User: The target is the TetR/AcrR family transcriptional repressor of the mexJK operon, from Actinomycetes, possibly just one domain of it.

Target sequence: MSKRTVYDHFGDKLSLFRSVLRRVDDAMLTTVRTAIEQELTDGRDLREALLAFLQRMTTDAVPSPTYATFRRLNARAASAPRLPDRSGEERVRLLEERFAQLAAAGELEVSDPRRAVQHFNALTMRLVLDAIDGDPAGAVSRSEIQEIITDGVDAFLRAYR

Starting minibinder: MSEFIEVLSEMISILKEMIDEVKEEIRESGGDSEELKEFLKYLQDLLEILEEDLKEVLEKENQ

Predicted structure:
């Protein structure tokens, strides 16, 4: 049976499973939108704004058991073509739009906002998540997370200011 | 927390139903479908993740 035939047989249950995943993912999207709106505001010192955004994300969203479970499921879904994973795309697009606005305001020098978001995430949230996921015993301290995001924001701003 | 338990339980229920149906399809095919066997292993891997997470959250609720 081909992959297309599997989806023909089980597509309704896969869609139901995905809709359950989406309910929790929608809560994360709301958290990201709120963090952008409240922390990445016009007129704020950009370094302080980016740090406050990341502190909110690492304090309020990332430690959630719900988020940890979704990250593990999404990683498994991305390795198999049966469950396409597009849930993270909307979160990236929100930051992309904000970075484009910051560039238009002269706060960043960005020719490709999507690439800038990818670099920002790679320097900050990816390293935080890797540290958390690399030690299931949970030894990563709050101060380690703070060092990661501070160093990442400083590196990002050297490249994009 | 009870919302997390409800979400996990709902996903586990859906996966168990799919796993049962895939096993029946494999049995009806005489065990010849390698794609069904790969799909079954994928579903079982997801189920394992969810059941471990449910077990951990239930243990924390009892503390």
């Amino acid at each position: 049976m081909s992959k297309r035939t599997v989806y023909d047989h089980f597509g309704d249950k896969l869609s139901l499973f995905r809709s359950v995943l989406r309910r929790v993912d929608d809560a994360m999207l709301t958290t990201v939108r709120t963090a952008i709106e409240q922390e990445l505001t016009d007129g704020r010192d950009l370094r302080e704004a980016l740090l406050a955004f990341l502190q909110r994300m690492t304090t309020d969203a990332v430690p959630s058991p719900t988020y940890a479970t979704f990250r593990r499921l999404n990683a498994r879904a991305a390795s198999a073509p049966r469950l396409p994973d597009r849930s993270g795309e909307e979160r990236v697009r929100l930051l992309e739009e904000r970075f484009a606005q910051l560039a238009a305001a002269g706060e960043l020098e960005v020719s490709d906002p999507r690439r800038a978001v990818q670099h920002f995430n790679a320097l900050t949230m990816r390293l935080v998540l890797d540290a958390i996921d690399g030690d299931p015993a949970g030894a990563v301290s709050r101060s380690e997370i703070q060092e990661i995001i501070t160093d990442g924001v400083d590196a990002f701003l050297r490249a994009y200011r | 927390m009870s919302e997390f338990i409800e979400v996990l339980s709902e996903m586990i229920s859906i996966l168990k139903e799919m796993i049962d149906e895939v096993k029946e399809e494999i049995r009806e095919s005489g065990g010849d479908s390698e794609e069904l066997k790969e799909f079954l292993k994928y579903l079982q891997d997801l189920l394992e993740i969810l059941e471990e997470d449910l077990k951990e959250v239930l243990e924390k609720e009892n503390q």

How does this design sit on the target?

Model: The binder has 63 residues, mostly in two helices, and the prediction finds no reliable placement for it. All structures and effects here are computed rather than measured, with each effect resting on how a structure prediction model rates the interface. Each step is compared with the incumbent, the leading design at that point.

User: What does L8S/E25F do to the binder?

Model: Predicted affinity stays about level, so the starting design remains the incumbent. Both changes lie in the first helix, where one removes a hydrophobic side chain and the other replaces an acid with an aromatic ring. The binder still has no definite site.

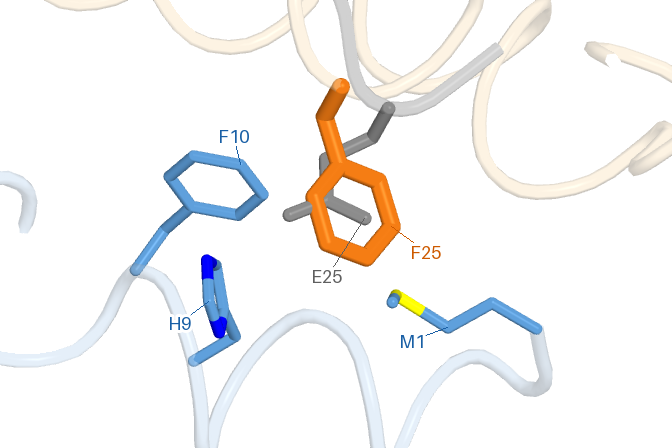
Binder change E25F with target M1, H9 and F10; close-ups show the old side chain in gray, the new one in orange and target residues in blue. Here and below, any dashes link polar atoms that lie close in one sampled model; the text goes by what most predictions agree on, which may be fewer bonds.

User: And F4M/F39K?

Model: The modelled interaction gets weaker, and the pair is dropped. Each helix loses a phenylalanine, to flexible methionine in the first and charged lysine in the second. Neither design docks convincingly, so contacts cannot explain the decline.

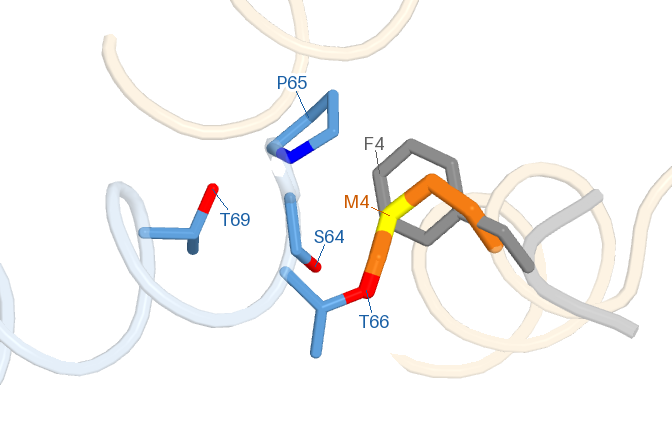
Binder change F4M with target S64, P65, T66 and T69.

User: What if F39K comes with a different partner, as L15Q/F39K?

Model: Predicted affinity decreases here too. Hydrophobic side chains give way to polar ones on both helices, and the placement stays uncertain. Lysine at binder position 39 is common to both setbacks, but it never appears alone.

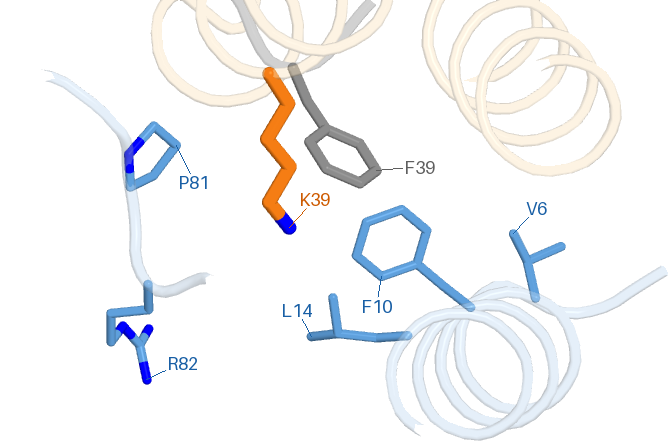
Binder change F39K with target V6, F10, L14, P81 and R82.

User: How does M1T/M11Q/E25D fare?

Model: It gives a weaker modelled interaction. The binder's N-terminal methionine becomes threonine, while the first helix gains a polar amide at 11 and a shorter acid at 25. Aspartate suits helices less than glutamate, though no trustworthy pose ties the result to that.

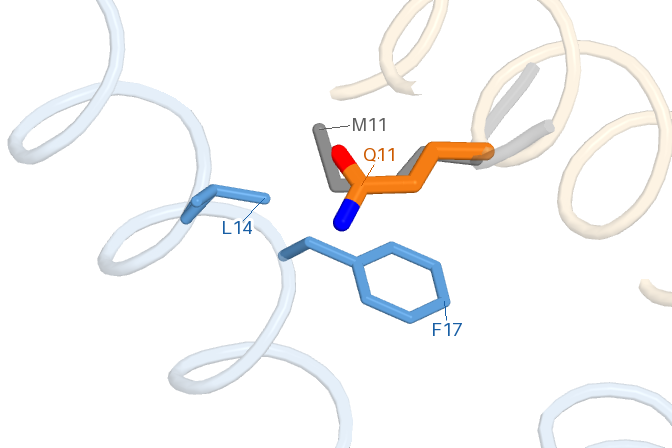
Binder change M11Q with target L14 and F17, the old binder laid onto the new pose.

User: What about V7P/L46F?

Model: Predicted affinity decreases. Proline lacks a backbone amide hydrogen and may disturb the first helix, while phenylalanine adds bulk to the second. With the binding mode unresolved, either could be responsible.

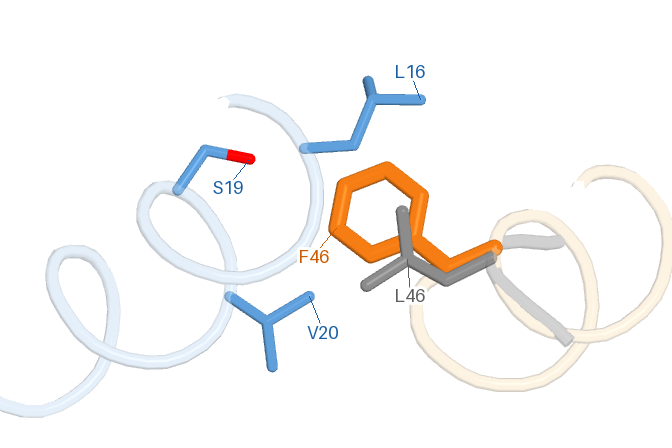
Binder change L46F with target L16, S19 and V20, the old binder laid onto the new pose.

User: And F4Y/E10A/E21L?

Model: The modelled interaction gets weaker. The first helix gains a hydroxyl on its ring at 4 and loses two negative charges. This added hydrophobic character does not settle the binder on the target.

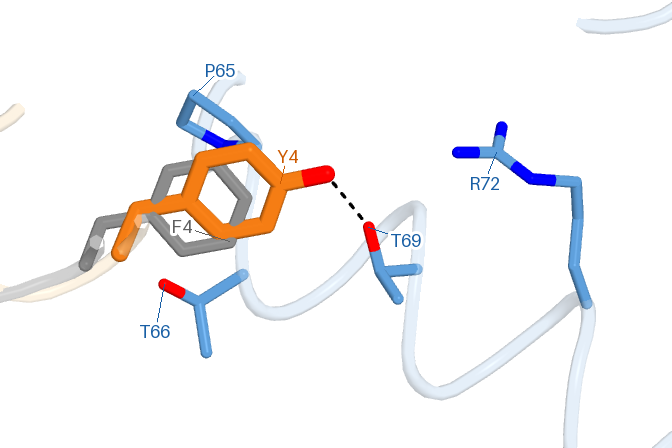
Binder change F4Y with target P65, T66, T69 and R72.

User: What comes of V22A/I49K?

Model: A decrease in predicted affinity. Both helices give up a branched hydrophobic side chain, for small alanine in the first and positive lysine in the second. There are no dependable contacts to interpret.

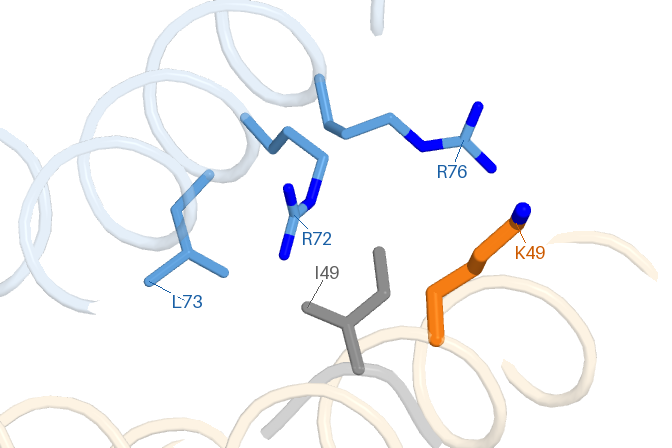
Binder change I49K with target R72, L73 and R76.

User: How about M11F/F39R?

Model: The modelled interaction is weaker than the incumbent's. The first helix gains a rigid ring, and the second trades one for a long, positive side chain. Where the binder sits remains unclear.

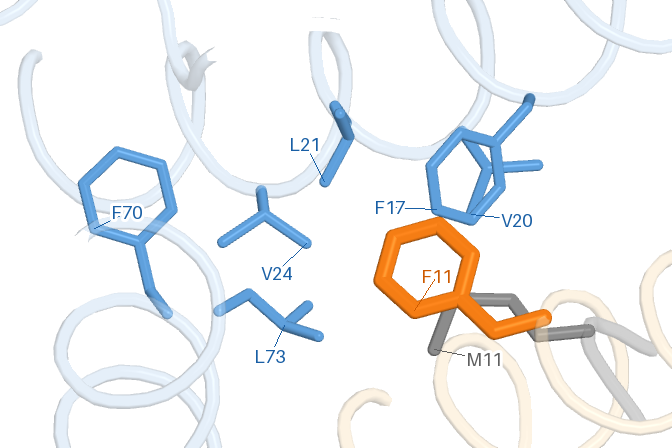
Binder change M11F with target F17, V20, L21, V24, F70 and L73.

User: And M11F/I49M?

Model: Predicted affinity again decreases, although both positions stay hydrophobic. Phenylalanine at binder position 11 has now fared poorly with two different partners. It may be a poor fit, but no reliable structure shows why.

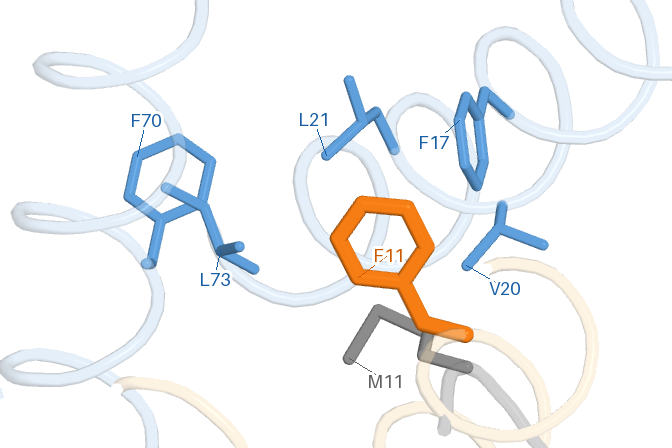
Binder change M11F with target F17, V20, L21, F70 and L73.

User: What does M18F/F39L do?

Model: It makes the modelled interaction weaker. In effect, an aromatic ring leaves the second helix and appears on the first, with little difference in overall hydrophobicity. The binder still lacks a clear position.

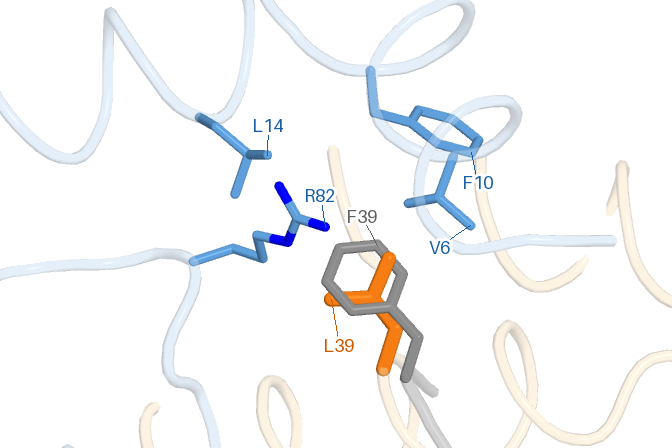
Binder change F39L with target V6, F10, L14 and R82.

User: And I14V/F39L?

Model: Predicted affinity decreases with this pair as well. Each helix gets a smaller hydrophobic side chain, which could loosen packing within the binder or against the target. The uncertain pose cannot distinguish these possibilities.

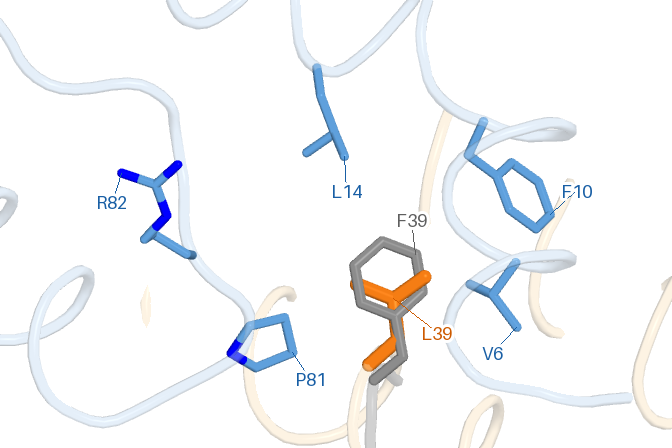
Binder change F39L with target V6, F10, L14, P81 and R82.

User: What happens with V7R/E10Q/F39Y?

Model: The modelled interaction gets weaker, leaving the starting design as the incumbent. The first helix becomes more positive, and the ring at 39 gains a hydroxyl. Once more, no firm contacts account for the result.

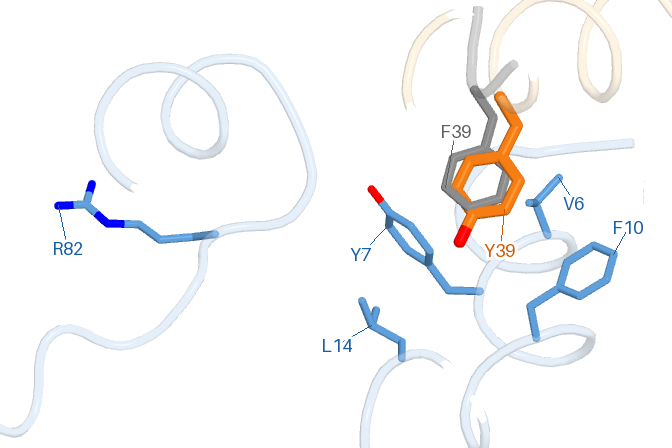
Binder change F39Y with target V6, Y7, F10, L14 and R82.

User: What about L46Q/I49V?

Model: Predicted affinity increases, and this design becomes the incumbent. The previously unplaced binder now has a defined site. On its second helix, Q46 rests against target L73 and hydrogen-bonds to that residue's backbone, while V49 nestles against target R72, L73 and R76.

Glutamine offers a hydrogen bond that leucine's side chain cannot make, which may help fix the helix in place. Compact valine plausibly suits the leucine and the aliphatic stems of the arginines. The two changes arrive together, so they share the credit.

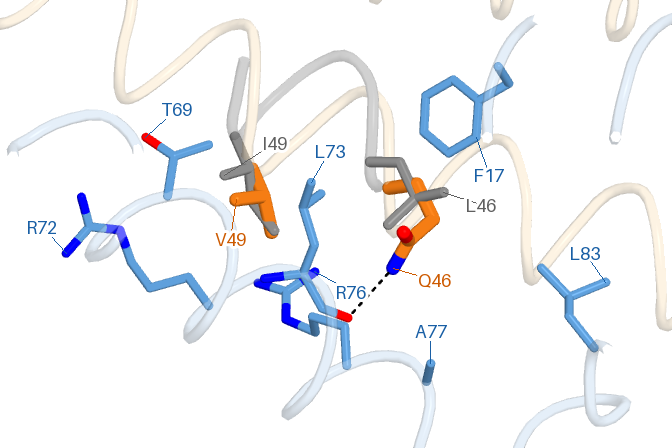
Binder changes L46Q/I49V with target F17, T69, R72, L73, R76, A77 and L83.

User: From that incumbent, what does E10V/E21H/E48D do?

Model: Predicted affinity decreases sharply, and the changes are discarded. In the incumbent, binder E10 touches target V20 and forms a salt bridge with R23. Binder E21 lies along target K13 and pairs with its charge, and binder E48 pairs with target R76.

The variant loses its defined pose. Valine has no charge, histidine is mostly neutral and aspartate has less reach, so disrupted salt bridges are a likely cause, though their separate importance is unknown.

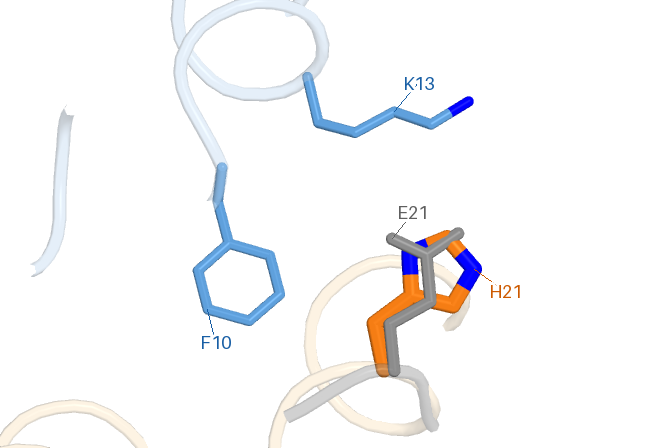
Binder change E21H with target F10 and K13.

User: And M11L/M18W?

Model: The modelled interaction gets much weaker, so the incumbent stands. Beforehand, binder M11 sits against target F17, V20 and L21, and binder M18 against target K13 and L14. Afterwards the binder cannot be placed reliably. Leucine is close to methionine in size, whereas tryptophan is far larger, making crowding at 18 a plausible but unproven explanation.

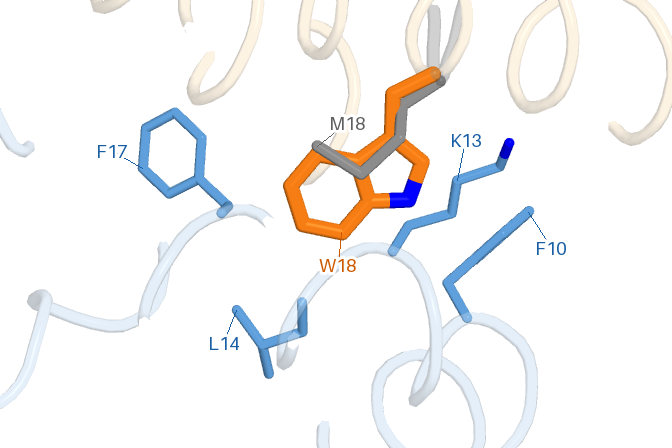
Binder change M18W with target F10, K13, L14 and F17.

User: How does V7F/M18F/F39L fare?

Model: Predicted affinity increases greatly, and all three changes enter the incumbent. Binder V7 only grazes target V20, whereas F7 spreads across V20, V24, T66 and T69. Binder F18 keeps methionine's contacts with target K13 and L14 and adds F10. At binder position 39, phenylalanine lies against target V6, F10 and L14, but leucine merely brushes V6 and F10. Elsewhere, binder E25 now meets target F10, and binder Q46 reaches target F17.

The new rings probably cover hydrophobic surface more fully, and the smaller L39 may leave room for F18. Yet M18F/F39L lowers predicted affinity in the starting design, so the gain seems to depend on F7, on Q46 and V49, or on both.

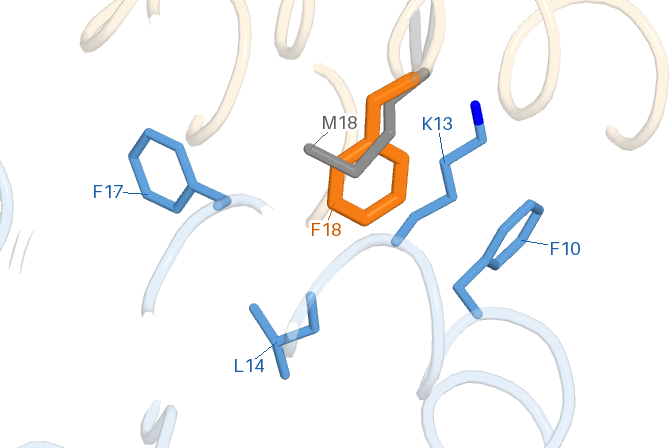
Binder change M18F with target F10, K13, L14 and F17.

User: What about F7L/Q46W?

Model: The modelled interaction becomes far weaker, and neither change is kept. The incumbent's F7 covers target V20, V24, T66 and T69, while its Q46 touches target F17 and L73 and hydrogen-bonds to the L73 backbone. The variant has no settled pose. Leucine may cover too little at 7, and tryptophan may be too bulky at 46 to preserve that hydrogen bond. Either could suffice.

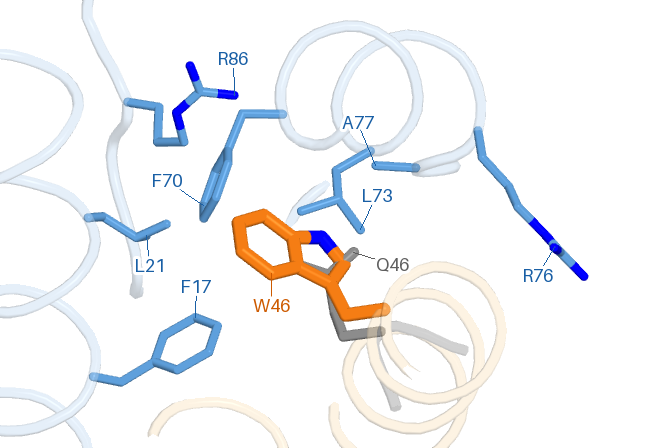
Binder change Q46W with target F17, L21, F70, L73, R76, A77 and R86.

User: And M11L/S33F?

Model: The modelled interaction gets stronger, making this the new incumbent. Binder L11 meets the same target residues as methionine: F17, V20 and L21. In the binder's loop, S33 only skims target M1, while F33 leans on target K3. Binder E35 loses its contact with target S2.

Less flexible leucine may fit its patch more neatly, and the ring may benefit from lysine's long side chain, but neither effect is isolated. Leucine is evidently tolerated here, which adds to the suspicion of tryptophan in M11L/M18W, although the surrounding design differs.

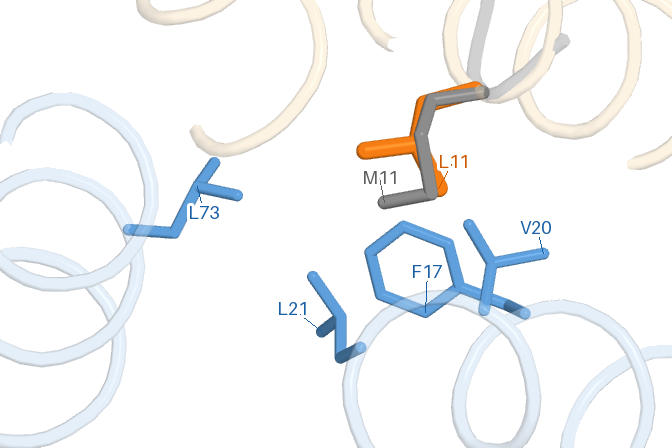
Binder change M11L with target F17, V20, L21 and L73.

User: Which design comes out best overall?

Model: The one carrying V7F/M11L/M18F/S33F/F39L/L46Q/I49V. Its predicted affinity is far higher than the starting design's, and its interface is modelled with confidence.

Final sequence: MSEFIEFLSELISILKEFIDEVKEEIRESGGDFEELKELLKYLQDQLEVLEEDLKEVLEKENQ

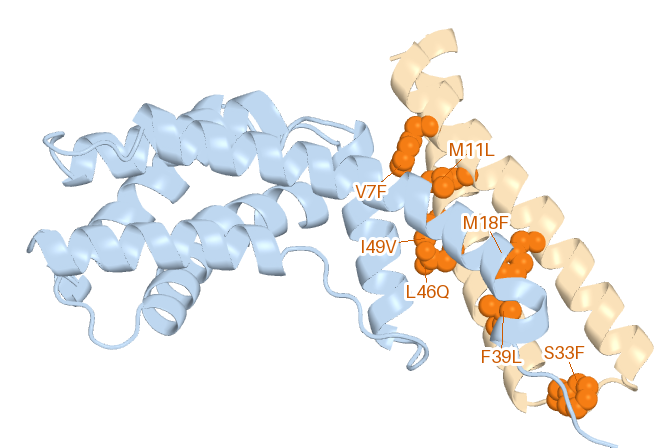
The whole final complex, with the target in pale blue, the binder in pale orange and side chains that differ from the start as orange spheres.

User: So what does this target want from a binder?

Model: The predictions favor a hydrophobic face on the first helix. That means phenylalanine at 7 for target V20, V24, T66 and T69, leucine at 11 for F17, V20 and L21, and phenylalanine at 18 for F10, K13 and L14. Binder F4, I14 and L15 extend this face, while binder V22, L36 and L39 gather around target F10. In the loop, a ring at 33 reaches target K3.

On the second helix, they favor glutamine at 46, hydrogen-bonded to the target's L73 backbone, and compact valine at 49. Binder L50 also meets L73, and binder Y42 covers target F17, A77 and A80.

Around this core, the target's positive side chains call for acids. Binder E10 pairs with R23, E17 and E21 with K13, D45 and E48 with R76, and D53 with R72, while also hydrogen-bonding to T69.

The predictions argue against stripping or shortening those acids, shrinking the ring at 7, or placing tryptophan at 18 or 46. Since every change comes with others, these preferences are best supported as combinations.